Antibody recognition of a Sphingomonas polyhydroxyalkanoic acid system family protein

A lone histidine sits among prolines, methionines and lysines at this largely helical site on a polyhydroxyalkanoic acid system family protein from Sphingomonas. The binder is an antibody Fv. All structures and binding outcomes here are computed, not measured.

Target sequence: MASVDFDIPHELGQAEARRRIEQGLPKLEAHIPGGGQVQSEWPADDRLMLTIIAMGQTVKADMNIADRAITGTVAIPMMLSMMAGPISEFVKTSAEKMLAKA

Starting Fv: VH: EVQLVESGGGLVKPGGSLRLSCAASGYTVIDYKTHWVRQAPGKGLEWIGYIIALINLTHYNEKFKTRFTISVDKAKNSAYLQMNSLRAEDTAVYYCTRSKIFFRKFDYWGQGTLVTVSS VL: DIQMTQSPSSLSASVGDRVTITCRASEDIDELLAWYQQKPGKVPKLLIYDADFLQTGVPSRFSGTGSGTDYTLTISSLQPEDVATYFCQQGGKNPLTFGQGTKLEIK

The two are predicted to dock like this:
Amino acid sequence: MASVDFDIPHELGQAEARRRIEQGLPKLEAHIPGGGQVQSEWPADDRLMLTIIAMGQTVKADMNIADRAITGTVAIPMMLSMMAGPISEFVKTSAEKMLAKA
Amino acid sequence: EVQLVESGGGLVKPGGSLRLSCAASGYTVIDYKTHWVRQAPGKGLEWIGYIIALINLTHYNEKFKTRFTISVDKAKNSAYLQMNSLRAEDTAVYYCTRSKIFFRKFDYWGQGTLVTVSS
Amino acid sequence: DIQMTQSPSSLSASVGDRVTITCRASEDIDELLAWYQQKPGKVPKLLIYDADFLQTGVPSRFSGTGSGTDYTLTISSLQPEDVATYFCQQGGKNPLTFGQGTKLEIK
């Protein structure tokens, strides 16, 4: 119901950005308060969908990995709508950190 | 400037209770996890648990779960550690510290407050 | 619980020396490791997070590396103000756990 949009610039090109994001995905689960699960799927070479299960709620992210940016949205259940700010910060920081690691 | 200040430490007899306070300034506790960590004399640091004020979520080290309770007062911008059934081994300096909600690094720490459990 | 073992427990070095402190986790912590500095009479200070990211405001002579279970903090050129106890902290699994510390002195 609530959503957070993001646009994270980079200069790596699509393939290298995807490679770095894919390497960082396994680390996301440790960050979930109270524990949880992260599932990922790649419906296309440049599209990543994440399903995050935490505290009985489902958060979904849908993003495009392009040559010069990663853009997308996080769909946040209404019970967690107060977390939109922290989630936005986490997405930006995590993506920037993943993209910085070769 | 970000600052955390612990208070409420002191001498308490075995079996007693004590409530520690962590007063935060320069930021709002709603935006962070507030953690409690202790250091017994001659020992290493030991994580006790945290609270996320925004969603009132607590998580504890299982060792302390039955005797210690972490709470928050958003209006006072403060967190608390309620310690019950205190034992001699609970003698330590108690620190509060913070991390961003989705992170596990402790960027600012209080100065600590000493709790001594002795007859 | 994940045990964190630091090595050495103490060391002495000269100003300008390269200093290396290691931290071993009892199981894989996926680079979720932080390093802290605690000077005598002071509060702990975060130096490195996620194994190799330098915290803002920390001098560039500090660096971290490692993966899996083995991690290293390096001071490239020791300064007098670096006298402190250094400890690692894993964030890979609850409960969060700390190394026992490494006391660094100037000889």

Numbering is sequential along each chain. Binder residues are marked VH or VL, and unmarked residues belong to the target. Each candidate is made from, and compared with, the best design so far, called the parent sequence.

1. VH Tyr50Gln with VL Glu31Gln: predicted binding is flat against the parent sequence. In CDR-H2, VH Gln50 loses the tyrosine's hydrogen bond to the Gly34 backbone, but VH His59 forms one instead. In CDR-L1, salt bridges to Lys27 and Lys101 become hydrogen bonds. These replacements may offset the losses. Neither substitution is kept.

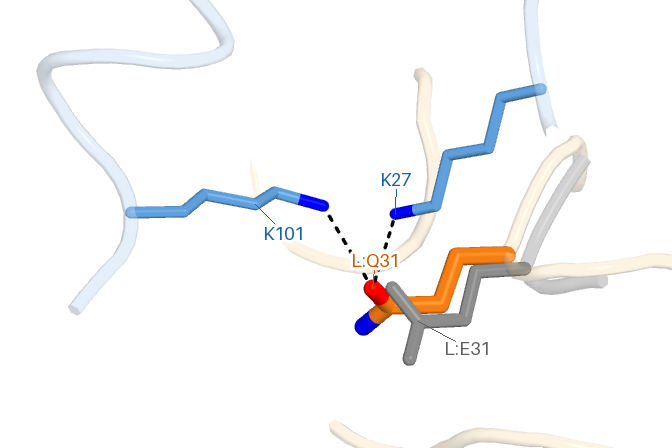
VL Glu31Gln beside Lys27 and Lys101, with the old side chain gray, the new one orange and target residues blue. Only one of the repeated predictions is pictured each time, with dashes for its possible hydrogen bonds; the discussion ignores those that don't recur across predictions.

2. VH Lys105Phe: a probable improvement in modelled binding. Neither side chain at this CDR-H3 position touches the target steadily. Elsewhere, VH His59 meets Gly34, VL Glu31 meets Lys27 and VL Leu32 meets His31, while VH Phe103 leaves Phe90 and Thr93 and VH Phe102 loses its backbone hydrogen bond to His31. The contacts offer no clear explanation, though a reshaped loop or less positive charge might contribute. This becomes the parent sequence.

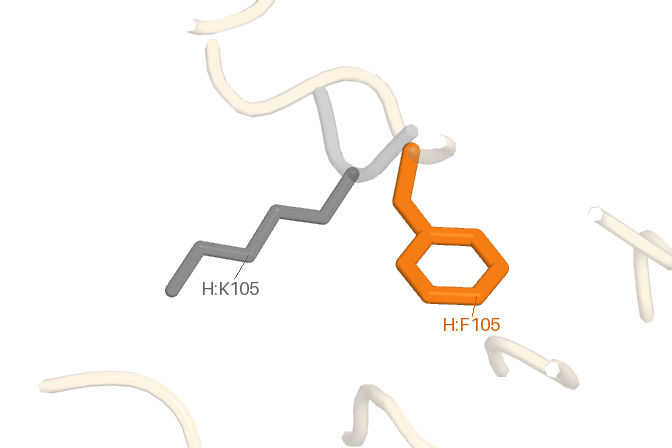
VH Lys105Phe, with no target residue close enough to be drawn.

3. The variant with VH Lys100Asn and VL Phe53Met is predicted to be the weaker binder. The short, neutral asparagine in CDR-H3 gives up the salt bridge to Glu89. In CDR-L2, methionine fails to hold the ring's contacts with Lys97 and Lys101. Either loss could be responsible, and both substitutions are dropped.

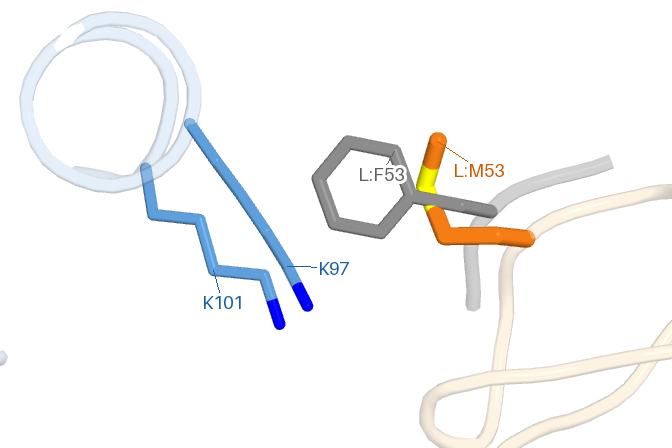
VL Phe53Met near Lys97 and Lys101.

4. VL Leu32Trp: predicted binding is down. The leucine in CDR-L1 touches His31, while tryptophan also reaches Lys27 and Ala30. Its neighbour VL Glu31, however, no longer lies against Lys27. The bulky indole may crowd this helix despite covering more of it. Leucine stays.

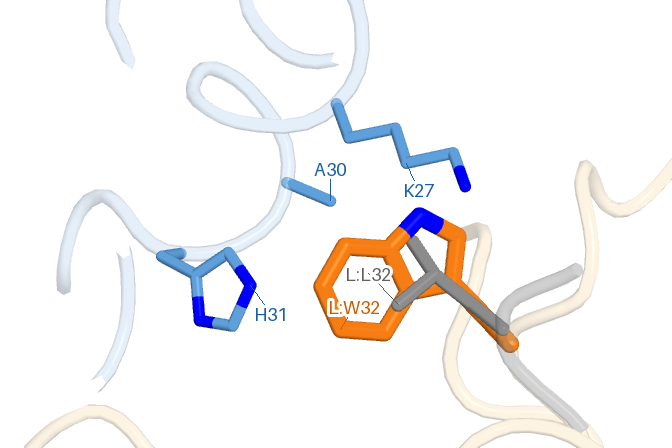
VL Leu32Trp against Lys27, Ala30 and His31.

5. VH Phe103Glu: the prediction is a probable improvement. The CDR-H3 phenylalanine has no steady partner in the parent sequence, whereas glutamate forms a salt bridge with Lys97. VH Phe102 regains its backbone hydrogen bond to His31, although VL Leu32 loses touch with that residue. An acid plausibly suits this lysine-rich edge better than an idle ring. The substitution is carried forward.

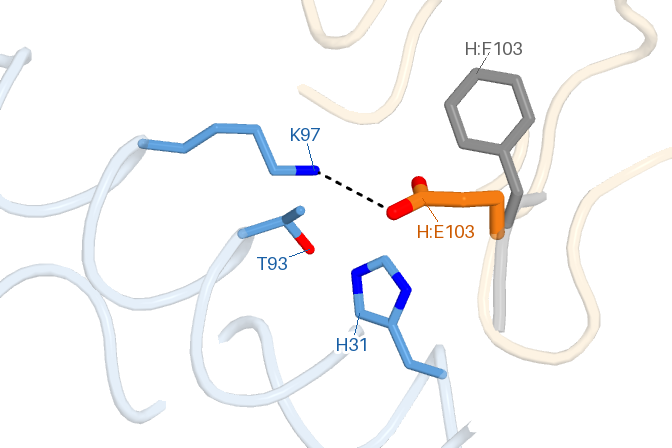
VH Phe103Glu near His31, Thr93 and Lys97.

6. The candidate with VH Leu54Val and VL Phe53Asp is expected to bind more weakly. Valine in CDR-H2 keeps Met82 but falls short of Met83. The aspartate trades the ring's contacts with Lys97, Ala100 and Lys101 for a salt bridge to Lys97, and VH Glu103 loses its own bridge to that lysine. Reduced nonpolar contact and competition between acids are both possible causes. The parent sequence stands.

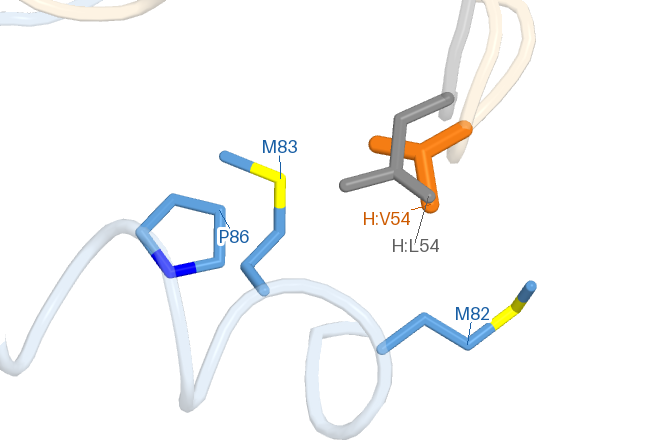
VH Leu54Val beside Met82, Met83 and Pro86.

7. VH Leu54Arg: computed binding is about level. Arginine preserves the contacts with Met82 and Met83, reaches Pro86 and hydrogen bonds to the Met82 backbone. Its long aliphatic stem seems to stand in for leucine, while the cost of partly burying a charge may cancel the additions. It is not adopted.

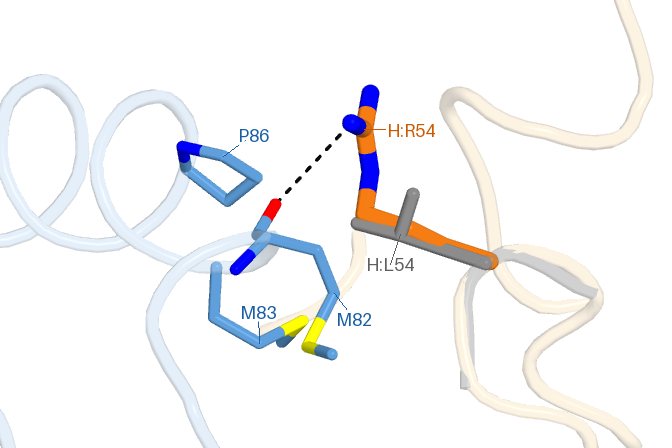
VH Leu54Arg beside Met82, Met83 and Pro86.

8. VL Asp30Glu with VL Asp52Glu: probably a wash for predicted binding. Either acid at VL position 30 only grazes Pro26 and Lys27, and either at VL position 52 pairs with Lys101. VL Phe53 slips off Lys101. Lengthening these acids leaves their chemistry much the same, and both aspartates remain.

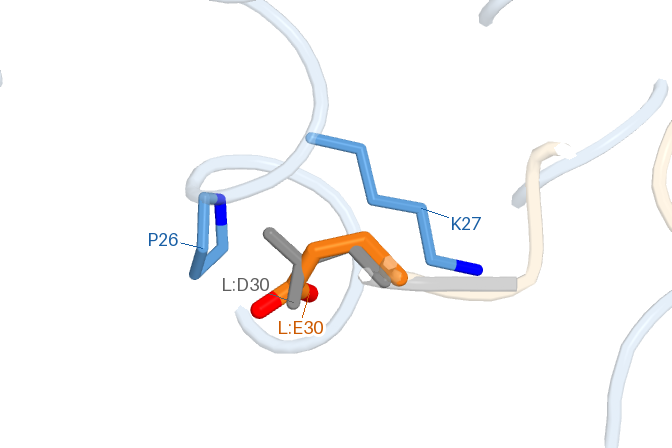
VL Asp30Glu near Pro26 and Lys27.

9. Combining VH Asn56Gly and VH Glu103Phe gives a weaker predicted binder. VH position 56, in CDR-H2, has no steady contact before or after. The restored phenylalanine forfeits the Lys97 salt bridge and finds no partner, and VL Phe53 leaves Ala100. This agrees with candidate 5, though glycine might also loosen its loop. Neither change is kept.

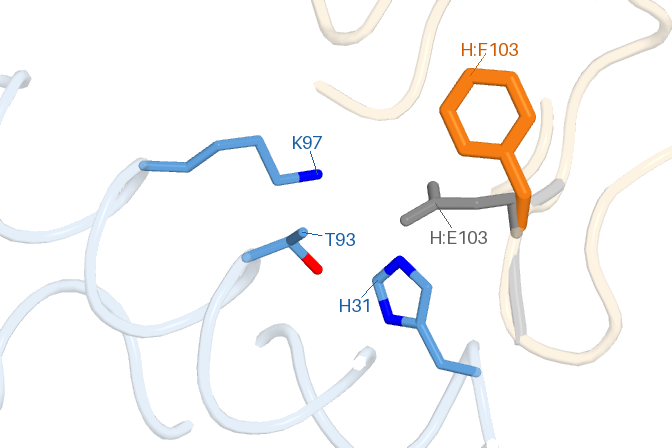
VH Glu103Phe near His31, Thr93 and Lys97.

10. VH Arg104Met with VL Asp30Leu: predicted binding is up. In CDR-H3, methionine exchanges arginine's hydrogen bond to the Ala30 backbone for nonpolar contact with Ala30, and still touches His31. Leucine settles against Pro26 and Lys27, which aspartate only brushes, and VH Leu57 gains Met55. This helix face appears to welcome nonpolar side chains, since proline, alanine and a lysine stem all offer hydrocarbon surface. The share due to each substitution is unknown, and both enter the parent sequence.

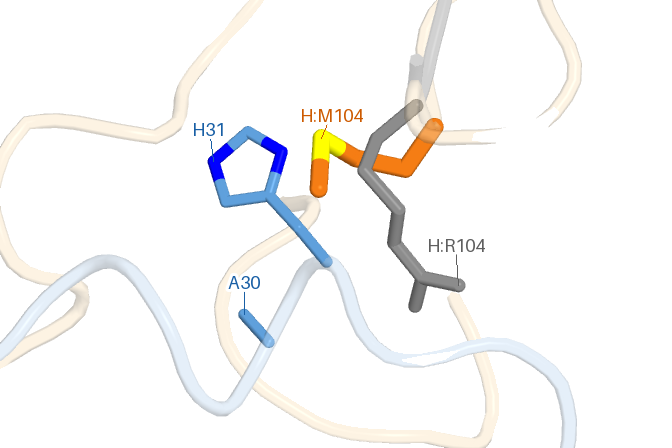
VH Arg104Met against Ala30 and His31.

11. VL Asp52Ser: a probable wash in the prediction. Serine in CDR-L2 abandons the salt bridge to Lys101, and VL Asp50 loses its backbone hydrogen bond to the same residue. Lys101 lies near the target's C-terminus and still pairs with VL Glu31, so the extra bridge may be worth little. Aspartate stays.

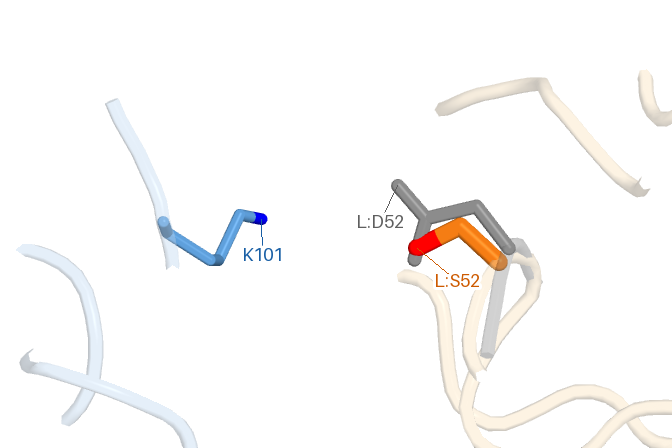
VL Asp52Ser near Lys101.

12. With VL Leu32Ala and VL Asp50Phe, the Fv is modelled as the weaker binder. Alanine is too short to keep leucine's contact with Lys27. Phenylalanine in CDR-L2 touches His31 and retains the backbone hydrogen bond to Lys101, but cannot form the salt bridge to Lys97. The new ring contact apparently does not repay the combined losses, and the candidate is set aside.

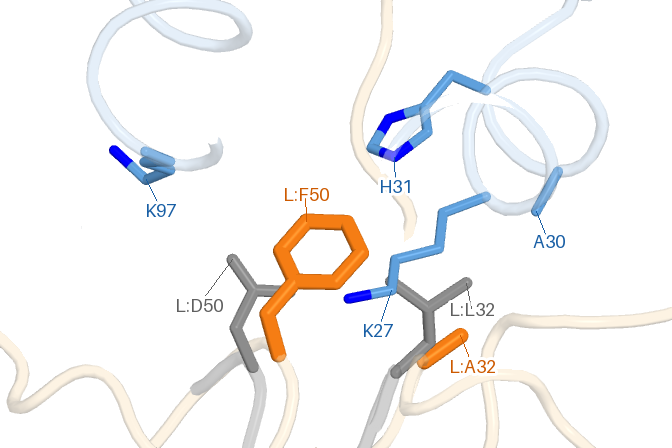
VL Asp50Phe and VL Leu32Ala among Lys27, Ala30, His31 and Lys97.

13. VH Leu57Phe with VH Phe102Trp: computed binding is down. In CDR-H2, VH Phe57 adds Gly34 to the leucine's partners, Pro33 and Met55. In CDR-H3, tryptophan keeps the phenylalanine's place among Pro33, Met83, Pro86, Ile87 and Phe90 and adds a hydrogen bond to the Pro86 backbone. Only the contact between VH Ile55 and Met82 disappears. The contacts explain the decline poorly, though either larger ring may strain the fit. Neither is retained.

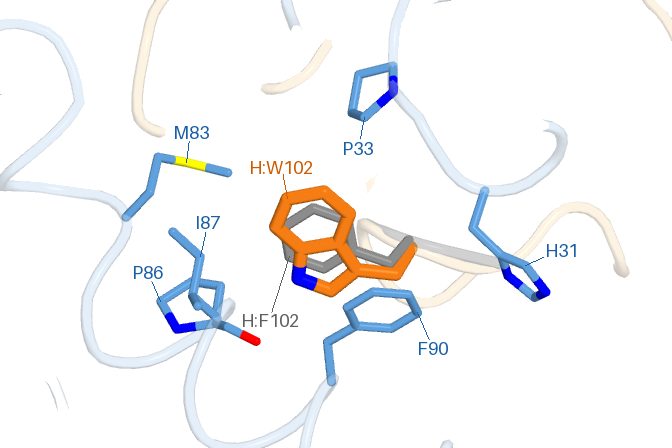
VH Phe102Trp among His31, Pro33, Met83, Pro86, Ile87 and Phe90.

14. VH Phe102Gly with VL Leu30Met: a large impairment is predicted. Glycine keeps the backbone hydrogen bond to His31 but vacates the whole hydrophobic pocket of Pro33, Met83, Pro86, Ile87 and Phe90. Methionine touches Pro26 and Lys27 just as leucine does. The missing ring is therefore the likelier cause, although it is not tested alone. The parent sequence is unchanged.

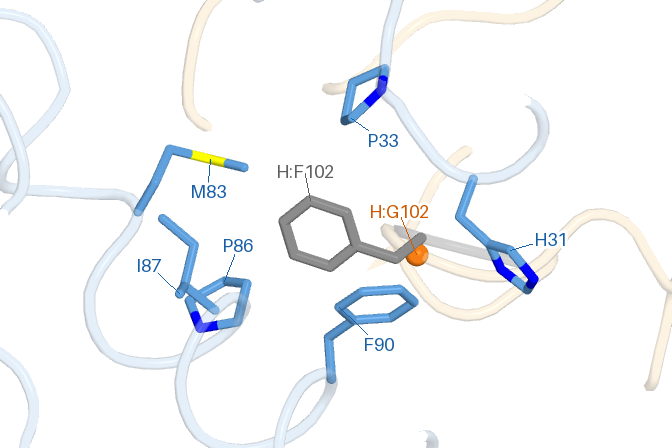
VH Phe102Gly among His31, Pro33, Met83, Pro86, Ile87 and Phe90.

15. The VH Glu103Lys variant is the weaker binder by prediction. Reversing the charge removes the salt bridge to Lys97 and leaves only a glancing contact with His31. VL Asp50 moves against Lys97 but loses its backbone hydrogen bond to Lys101. Repulsion from Lys97 is a reasonable inference, and glutamate is retained.

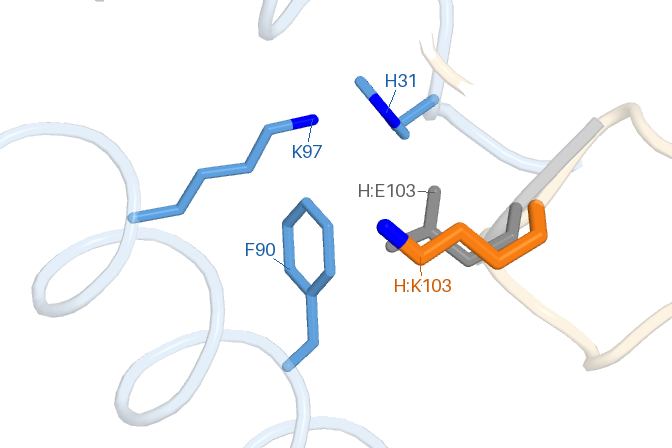
VH Glu103Lys near His31, Phe90 and Lys97.

16. VL Phe53Tyr: modelled binding is flat. Tyrosine lies against Lys97 and Lys101 as phenylalanine does, suggesting that either ring suits the lysine stems. Salt bridges drop out between VH Lys100 and Glu89, VH Glu103 and Lys97, and VL Glu31 and Lys101. The contacts do not explain why this costs so little, and the benefit of VH Glu103 may owe something to overall charge. Phenylalanine stays.

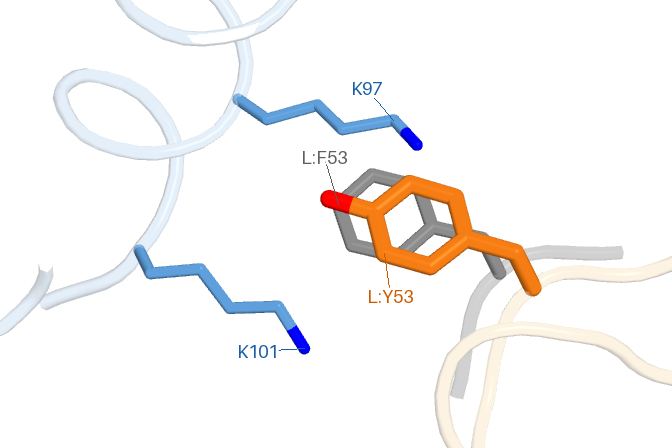
VL Phe53Tyr against Lys97 and Lys101.

17. VH Leu57Glu: probably a wash in computed binding. Glutamate keeps contact with Met55 but loses Pro33. This position may be exposed enough to accept a charge, with VH Ile52 and VH Phe102 still covering the proline. The substitution is not kept.

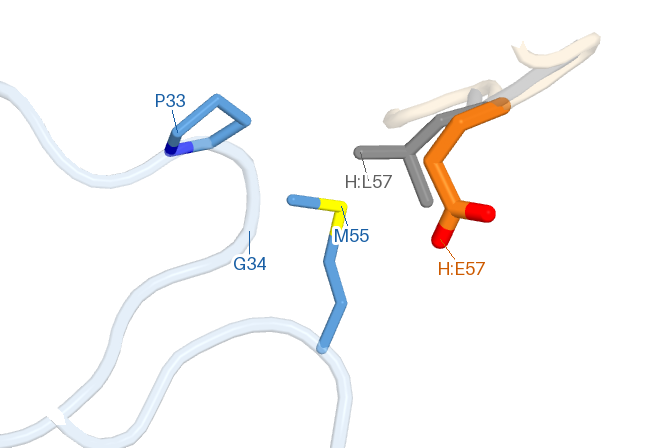
VH Leu57Glu near Pro33, Gly34 and Met55.

The best design overall is candidate 10, which carries VH Phe103Glu, VH Arg104Met, VH Lys105Phe and VL Asp30Leu. It is predicted to bind far better than the starting Fv, and its interface is modelled with confidence.

Final Fv: VH: EVQLVESGGGLVKPGGSLRLSCAASGYTVIDYKTHWVRQAPGKGLEWIGYIIALINLTHYNEKFKTRFTISVDKAKNSAYLQMNSLRAEDTAVYYCTRSKIFEMFFDYWGQGTLVTVSS VL: DIQMTQSPSSLSASVGDRVTITCRASEDILELLAWYQQKPGKVPKLLIYDADFLQTGVPSRFSGTGSGTDYTLTISSLQPEDVATYFCQQGGKNPLTFGQGTKLEIK

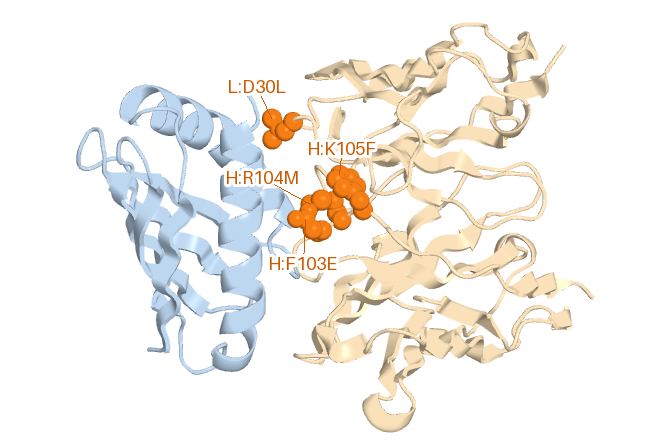
The final complex, with the target pale blue, the binder pale orange and side chains that differ from the start as orange spheres.

The predictions favor a hydrophobic centre with acids along its lysine-rich edge. VH Phe102 fills the pocket of Pro33, Met83, Pro86, Ile87 and Phe90, supported by VH Ile52, VH Leu54 and VH Ile55 over Pro33 and the methionines. Medium-sized nonpolar side chains at VH 104, VL 30 and VL 32 suit the helix from Pro26 to His31. Lys97 is best met by VH Glu103 and VL Asp50, with an aromatic ring at VL 53, while VH Lys100 complements Glu89. Phenylalanine is preferred to lysine at VH 105 without any steady contact. There is latitude at VL 52, for arginine at VH 54 and for glutamate at VH 57. The predictions argue against lysine at VH 103 and tryptophan at VL 32. On the evidence of paired substitutions, they also discourage emptying the central pocket, enlarging the side chains at VH 57 and VH 102 together, and removing the ring at VL 53.